User: The target is a helix-turn-helix transcriptional regulator from Streptomyces: MIPASQPATSQTGPGAGRPAKLYRRSEREVGVSVPARQYELAGQLLADAVEESDSTGEPVRAVLFRKAAELGERLGAEAAAGVVDLLERHGFEPRREGDTVVLGNCPFHLLARKHVETVCGMNLHLLRGALATSGDTGYEACLSPAPGRCCVVLEPAS

The starting nanobody, numbered sequentially along its chain, is: EVQLVESGGGLVQPGGSLRLSCAASNFRIYSYKAYWVRQAPGKGLEWVSEITGNGGATKYPDSVKGRFTISRDNAKNTLYLQMNSLRPEDTAVYYCAAAPNPRGGTSGGAFDYRGQGTLVTVSS

Co-folded model of the target and the binder:
């Protein structure tokens, strides 16, 4: 057990030296317990959609999917080397399977498993927004659920 | 509020042309399968074109193929239907519609949104 060092100014004098007796958190606490920025992103989209749905009366899923598309448009606008590079930088782990690009990671993986229609729909509309502004017209974002990967894939555009 | 608003209908002689527009509000039309459908007096709805996907793939029934062209301007969030070589049997109220992509596991052909319609009359 290696606890993180934290001076407690309210209990013992705050200026006390901090020798090497500092402790560290265990790997299971550090490496597993804090999902990356993707969960914060999902939380913001969900919260914004709930608030707008309550204010306007529009169905929350419709609002959520539009907001996901709008966020995707902002992401796609930053693409400099195409959508696959953009997805790699954002942790989707794109990989080719033939002409299809599959995504090894859903940013909201555990949430997607329990809330498939909402979360996969959110990812789908986000990726369609990113495609719309990236200038990369060679792909379509489609739902294609399969074990062990994200439910959204990029297929060759028809 | 989510809306689709059609415009551009009117009276035209046989052989003439019209361009219909459909402005979408509060959703991104490129994220859906977008359709034009029409309803002639006393008839049911008839599908007349669709556009879907990032590249804008299109489909038409034989009754309008070669005469009608669906298109989309994503920056304006607007759908168009160019109708050429119009015939009296094209007289109908024309609606734009948007539905979930069938490849995404939702019902194909179901409409989530439909506009109010615009009347096209083809008559001498």
């Amino acid at each position: 057990m290696i606890p993180a060092s934290q001076p407690a100014t309210s209990q013992t004098g705050p200026g006390a030296g901090r020798p090497a007796k500092l402790y560290r958190r265990s790997e299971r606490e550090v490496g597993v317990s804090v999902p990356a920025r993707q969960y914060e992103l999902a939380g913001q989209l969900l919260a914004d959609a709930v608030e707008e749905s309550d204010s306007t009366g529009e169905p929350v899923r419709a609002v959520l999917f539009r907001k996901a598309a709008e966020l995707g448009e902002r992401l796609g606008a930053e693409a400099a080397a195409g959508v696959v590079d953009l997805l790699e930088r954002h942790g989707f782990e794109p990989r080719r399977e033939g002409d299809t690009v599959v995504l090894g990671n859903c940013p909201f993986h555990l949430l997607a498993r329990k809330h498939v229609e909402t979360v996969c729909g959110m990812n789908l509309h986000l990726l369609r927004g990113a495609l719309a502004t990236s200038g990369d017209t060679g792909y379509e974002a489609c739902l294609s659920p399969a074990p062990g990967r994200c439910c959204v894939v990029l297929e060759p555009a028809s | 509020e989510v809306q689709l608003v059609e415009s551009g209908g009117g009276l035209v002689q046989p052989g003439g042309s019209l361009r219909l527009s459909c402005a979408a509000s509060n959703f991104r039309i490129y994220s859906y399968k977008a359709y034009w459908v029409r309803q002639a007096p006393g008839k049911g709805l008839e599908w007349v074109s669709e556009i879907t996907g990032n590249g804008g793939a299109t489909k038409y029934p034989d009754s309008v193929k070669g005469r009608f062209t669906i298109s989309r301007d994503n920056a304006k969030n607007t759908l168009y239907l160019q109708m050429n070589s119009l015939r009296p049997e094209d007289t109908a109220v024309y609606y734009c519609a948007a539905a979930p992509n069938p490849r995404g596991g939702t019902s194909g052909g179901a409409f989530d949104y439909r506009g109010q319609g615009t009347l096209v009359t083809v008559s001498s």

Reply: All structures and binding effects discussed here are predicted by computation rather than measured in a laboratory.

User: What happens with arginine in place of Ala57, in the binder's CDR2?

Reply: This candidate comes out ahead in the prediction. Alanine has no consistent contact with the target, whereas arginine reaches the target's Glu140 and forms a salt bridge. That charge pairing probably helps, though the binder also shifts position. Arg57 is carried forward in the template, the best design so far.

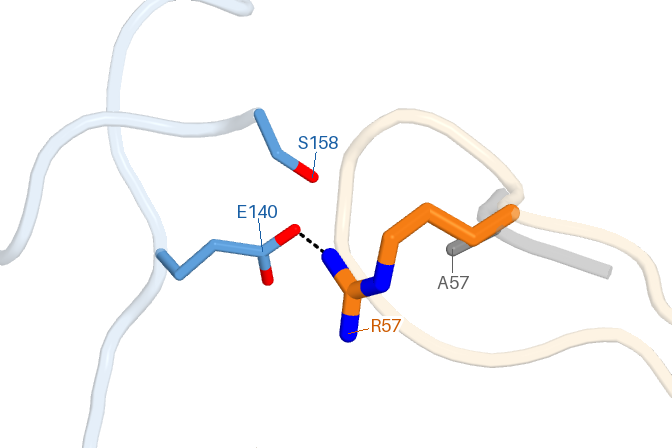
Arginine in place of Ala57, with the old side chain gray, the new one orange, and target Glu140 and Ser158 blue. The close-ups each come from a single predicted structure, whose polar contacts are dashed; the description keeps to bonds found in a majority of the models.

User: How about glutamate in place of Pro100, in CDR3?

Reply: Predicted binding is much weaker. Proline makes no lasting target contact, while glutamate hydrogen bonds to the target's His125 in a shifted pose. The added bond does not explain the loss, and the template stays as it is.

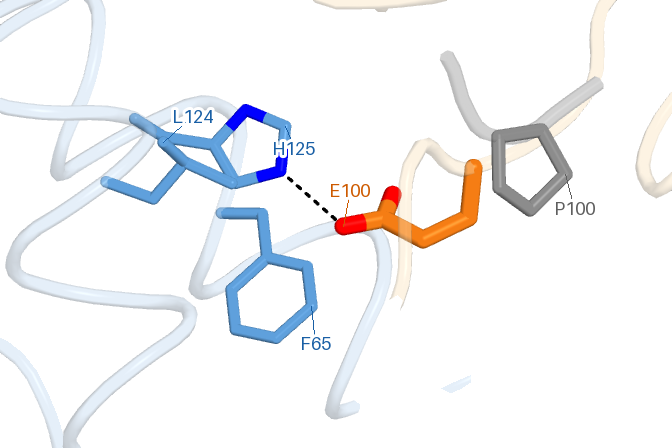
Glutamate in place of Pro100, with target Phe65, Leu124 and His125.

User: And tyrosine in place of Asn54, in CDR2?

Reply: It falls far behind in the prediction. Asparagine's side chain hydrogen bonds to the backbone of target Asp136 and Tyr139, and its own backbone bonds to target Glu140. With tyrosine, the binder cannot be placed reliably. A bulky ring probably cannot stand in for a compact amide so close to the target's backbone.

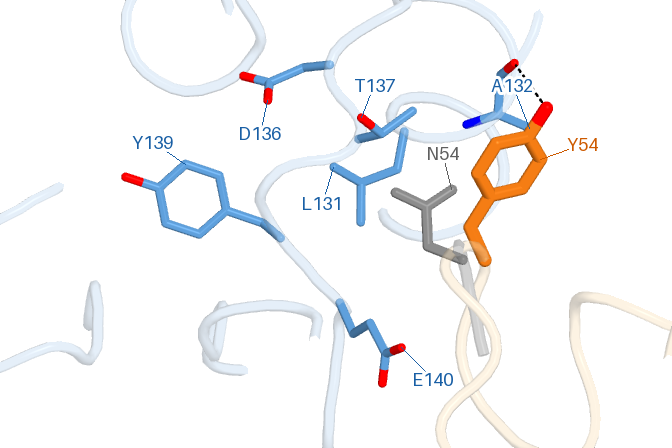
Tyrosine in place of Asn54, with target Asp136, Tyr139 and Glu140.

User: What does leucine in place of Gly108 do in CDR3?

Reply: It is predicted to destabilize the complex. Glycine only grazes the target's Phe65, Glu117, Gly121 and Leu143, while leucine rests against Glu117. A hydrophobic side chain may be a poor neighbor for that charged residue, so glycine stays.

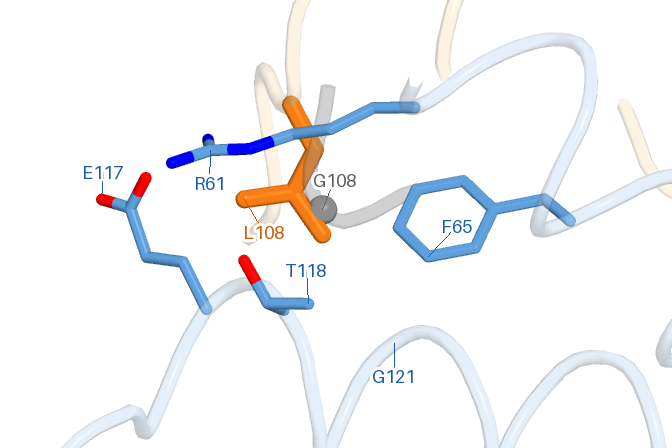
Leucine in place of Gly108, the old binder overlaid on the new pose, with target Phe65, Glu117 and Gly121.

User: What about tryptophan in place of Tyr30, in CDR1?

Reply: Predicted binding is far weaker. Tyrosine hydrogen bonds to the target's Glu73 and lies against that residue, Arg128, Gly129 and Ala132, all in target helices. Tryptophan yields no dependable pose, perhaps because its double ring is too large for this space.

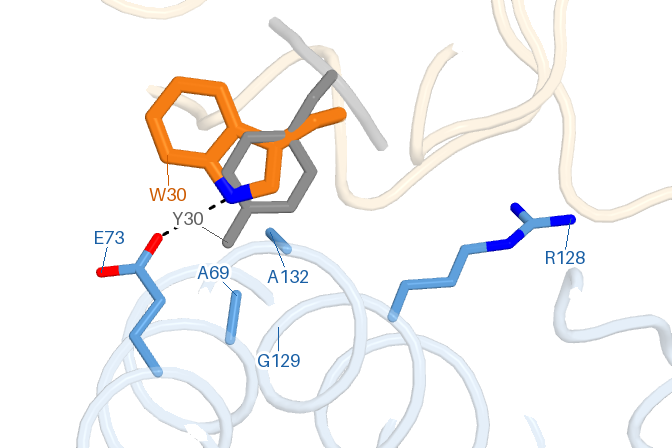
Tryptophan in place of Tyr30, with target Glu73, Arg128, Gly129 and Ala132.

User: And tryptophan in place of Ser31, next door?

Reply: This candidate comes out far behind in the prediction. Serine hydrogen bonds to target His125 through its side chain and to target Arg128 through its backbone. The variant's placement is uncertain, but tryptophan lacks the hydroxyl and may crowd the helix.

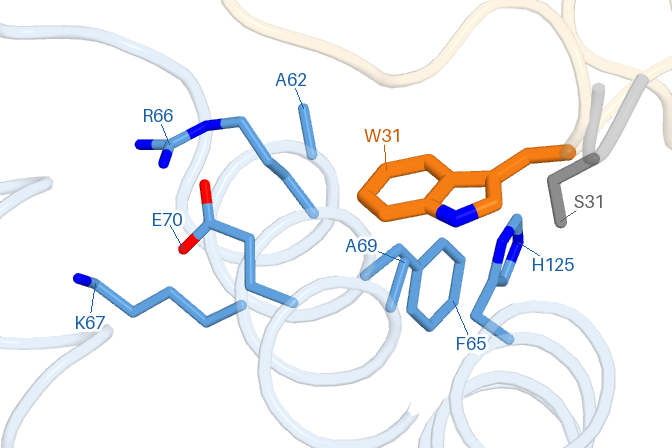
Tryptophan in place of Ser31, overlaid on the template's pose, with target Phe65, Ala69 and His125.

User: How does tyrosine in place of Gly104 fare in CDR3?

Reply: Predicted binding is weaker. Glycine makes a backbone-to-backbone hydrogen bond with target Leu143. Tyrosine instead bonds through its backbone to target Arg128 and leans on Arg128 and Glu140, while the binder's Tyr32 loses its packing against target His125. The new contacts apparently do not repay those lost.

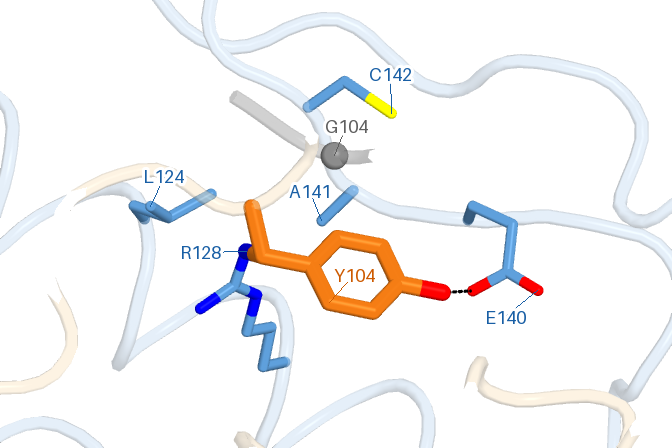
Tyrosine in place of Gly104, with target Leu124, Arg128 and Glu140.

User: What happens with phenylalanine in place of Tyr30, in CDR1?

Reply: The change is predicted to stabilize the complex, and Phe30 joins Arg57 in the template. Without the hydroxyl, the hydrogen bond to target Glu73 disappears, and the ring only brushes target Arg128 and Ala132.

The pose also moves. Binder Ser31 gains packing and a backbone hydrogen bond with target His125, and binder Thr52 settles against target Glu140. Meanwhile, binder Glu1 and Val2 lose contacts with target Glu58, and binder Arg28 loses its salt bridge to target Glu70. The benefit may come from this overall reseating more than from the ring itself.

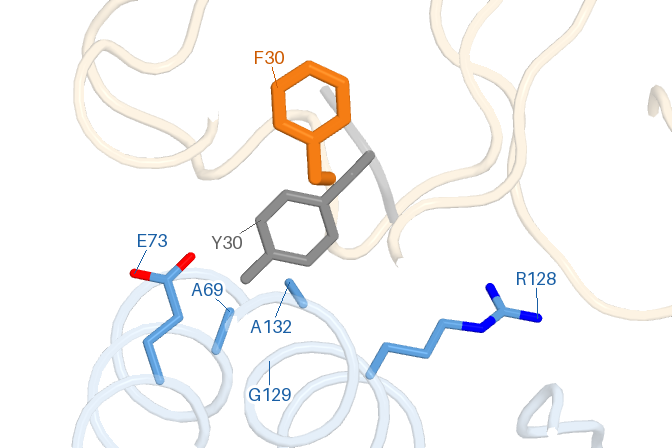
Phenylalanine in place of Tyr30, with target Glu73, Arg128 and Ala132.

User: And histidine in place of Arg28, in the same loop?

Reply: The prediction puts it far behind the template. Arginine lies along the target's Ala69, Glu70 and Glu73, forming a salt bridge with Glu73. Histidine gives no reliable pose. Shorter and mostly uncharged, it probably suits this acidic patch poorly.

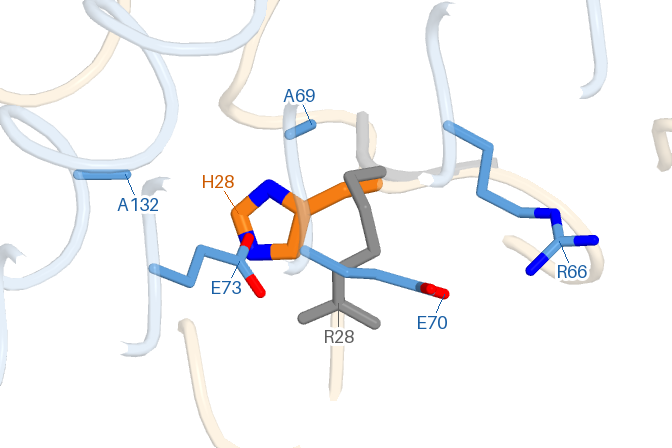
Histidine in place of Arg28, overlaid on the template's pose, with target Ala69, Glu70 and Glu73.

User: What about arginine in place of the binder's Phe27?

Reply: It is predicted to destabilize the complex greatly, leaving the binder's position unresolved. Phenylalanine only skims target Arg66, so lost contact explains little. Arginine might repel Arg66, or the ring might be needed to support CDR1's shape.

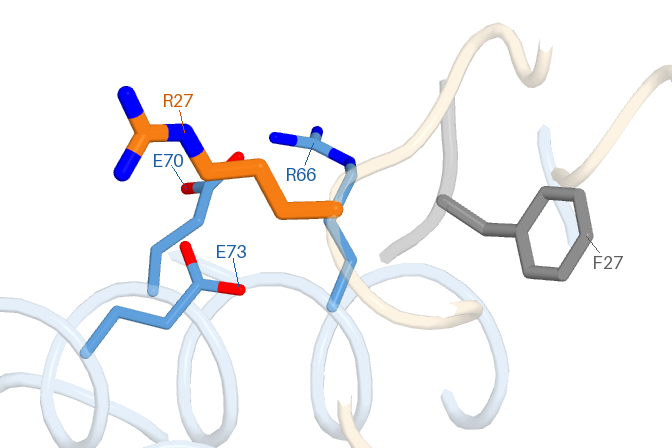
Arginine in place of Phe27, overlaid on the template's pose, with target Arg66, Glu70 and Glu73.

User: How does histidine in place of Gly56 do in CDR2?

Reply: Predicted binding is much weaker. Glycine makes only glancing contact with target Thr137, and no clear pose emerges with histidine. The contacts leave the cause open, though the loop may need glycine's small size or backbone freedom.

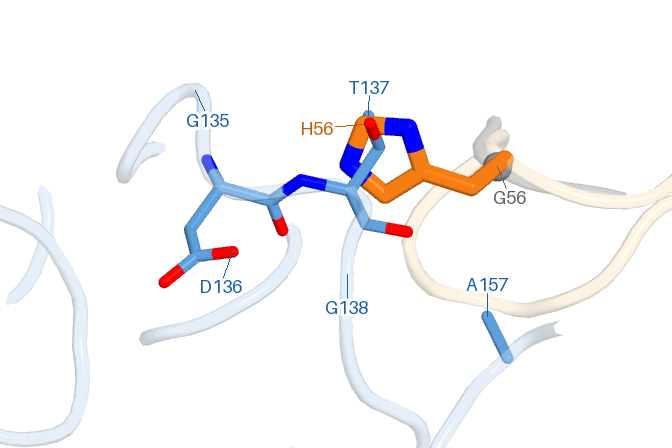
Histidine in place of Gly56, overlaid on the template's pose, with target Asp136, Thr137 and Gly138.

User: And leucine in place of Asp112, in CDR3?

Reply: That candidate lands far behind in the prediction. Aspartate has no regular partner on the target, yet with leucine the binder has no trustworthy placement. The contacts do not explain this; an effect on CDR3's conformation is possible.

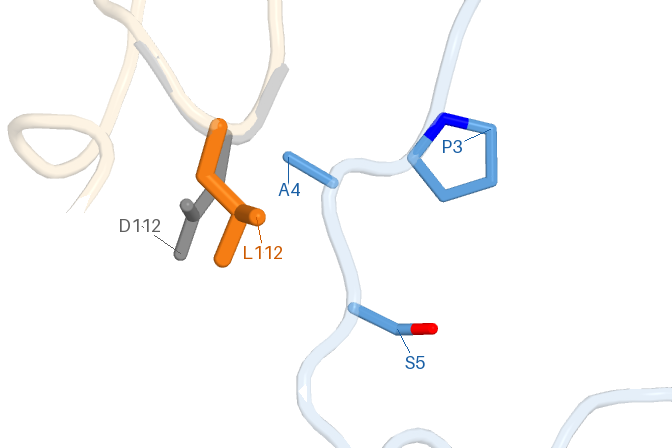
Leucine in place of Asp112, overlaid on the template's pose, with target Pro3, Ala4 and Ser5.

User: What does glutamate in place of Pro100 do on the current template?

Reply: Here predicted binding is stronger, and Glu100 enters the template. Where proline has no lasting contact, glutamate packs against target Leu124 and His125, hydrogen bonds to His125, and bonds through its backbone to target Arg128. The earlier Glu100 candidate differs only in having Tyr30, so the effect depends on binder position 30. Plausibly, the pose adopted with Phe30 lets glutamate fit more fully against this helix.

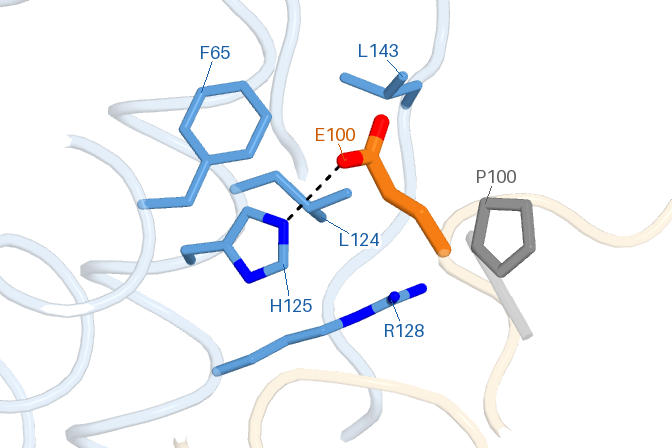
Glutamate in place of Pro100, with target Leu124, His125 and Arg128.

User: How about lysine in place of Gly53, in CDR2?

Reply: A large destabilization is predicted. Glycine lightly touches target Ala132, and the lysine variant has no convincing pose. Its long, positive side chain may lack room or be repelled by target Arg128.

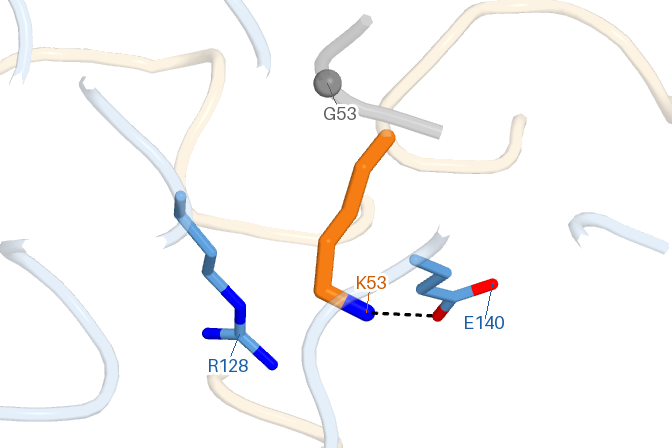
Lysine in place of Gly53, with target Arg128 and Glu140.

User: And serine in place of Tyr32, in CDR1?

Reply: It comes out far behind in the prediction. Tyrosine rests against target His125, whereas serine leaves the binding arrangement uncertain. Serine is probably too small to replace the ring's packing surface.

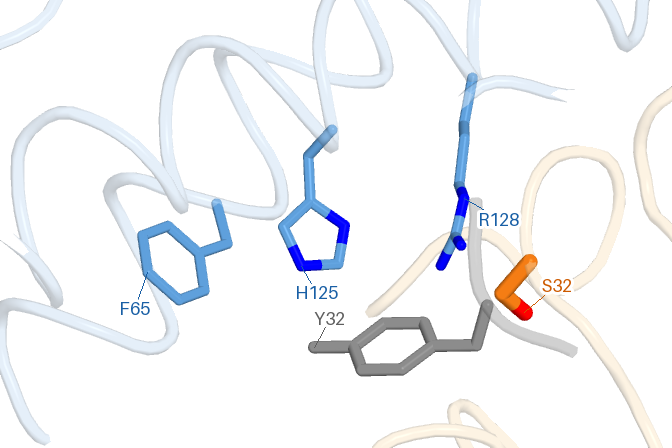
Serine in place of Tyr32, overlaid on the template's pose, with target Phe65, His125 and Arg128.

User: Which design is best overall?

Reply: The template carrying Phe30, Arg57 and Glu100, which is far ahead of the start in the prediction and has a confidently modelled interface: EVQLVESGGGLVQPGGSLRLSCAASNFRIFSYKAYWVRQAPGKGLEWVSEITGNGGRTKYPDSVKGRFTISRDNAKNTLYLQMNSLRPEDTAVYYCAAAENPRGGTSGGAFDYRGQGTLVTVSS

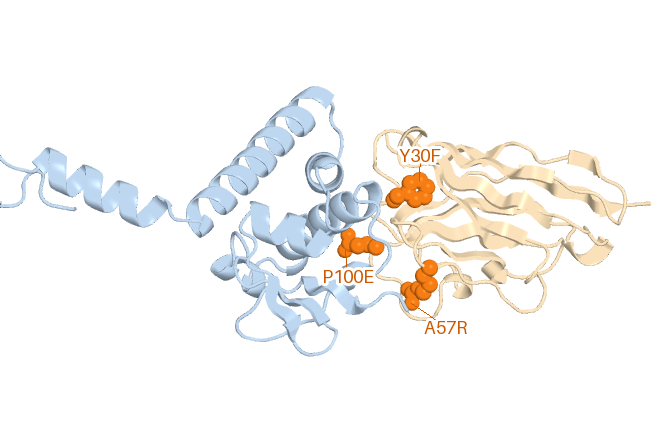
The whole final complex, with the target pale blue, the binder pale orange, and side chains that differ from the start as orange spheres.

User: What does this target want from a binder?

Reply: The predictions favor positive side chains facing its glutamates: binder Arg28 at target Glu73, and binder Lys33 and Arg57 at target Glu140. Around target His125, they favor packing and hydrogen bonds from the binder's small Ser31, aromatic Tyr32 and Glu100. That glutamate helps with phenylalanine at binder position 30 but hurts with tyrosine there. The target's backbone at Asp136 and Tyr139 is well served by the compact amide of binder Asn54.

On the binder, the predictions argue against tryptophan at 30 or 31, tyrosine at 54, histidine at 28, serine at 32, and the larger residues tried at glycines 53, 56, 104 and 108. They also favor keeping Phe27 and Asp112, even though these make little or no contact with the target.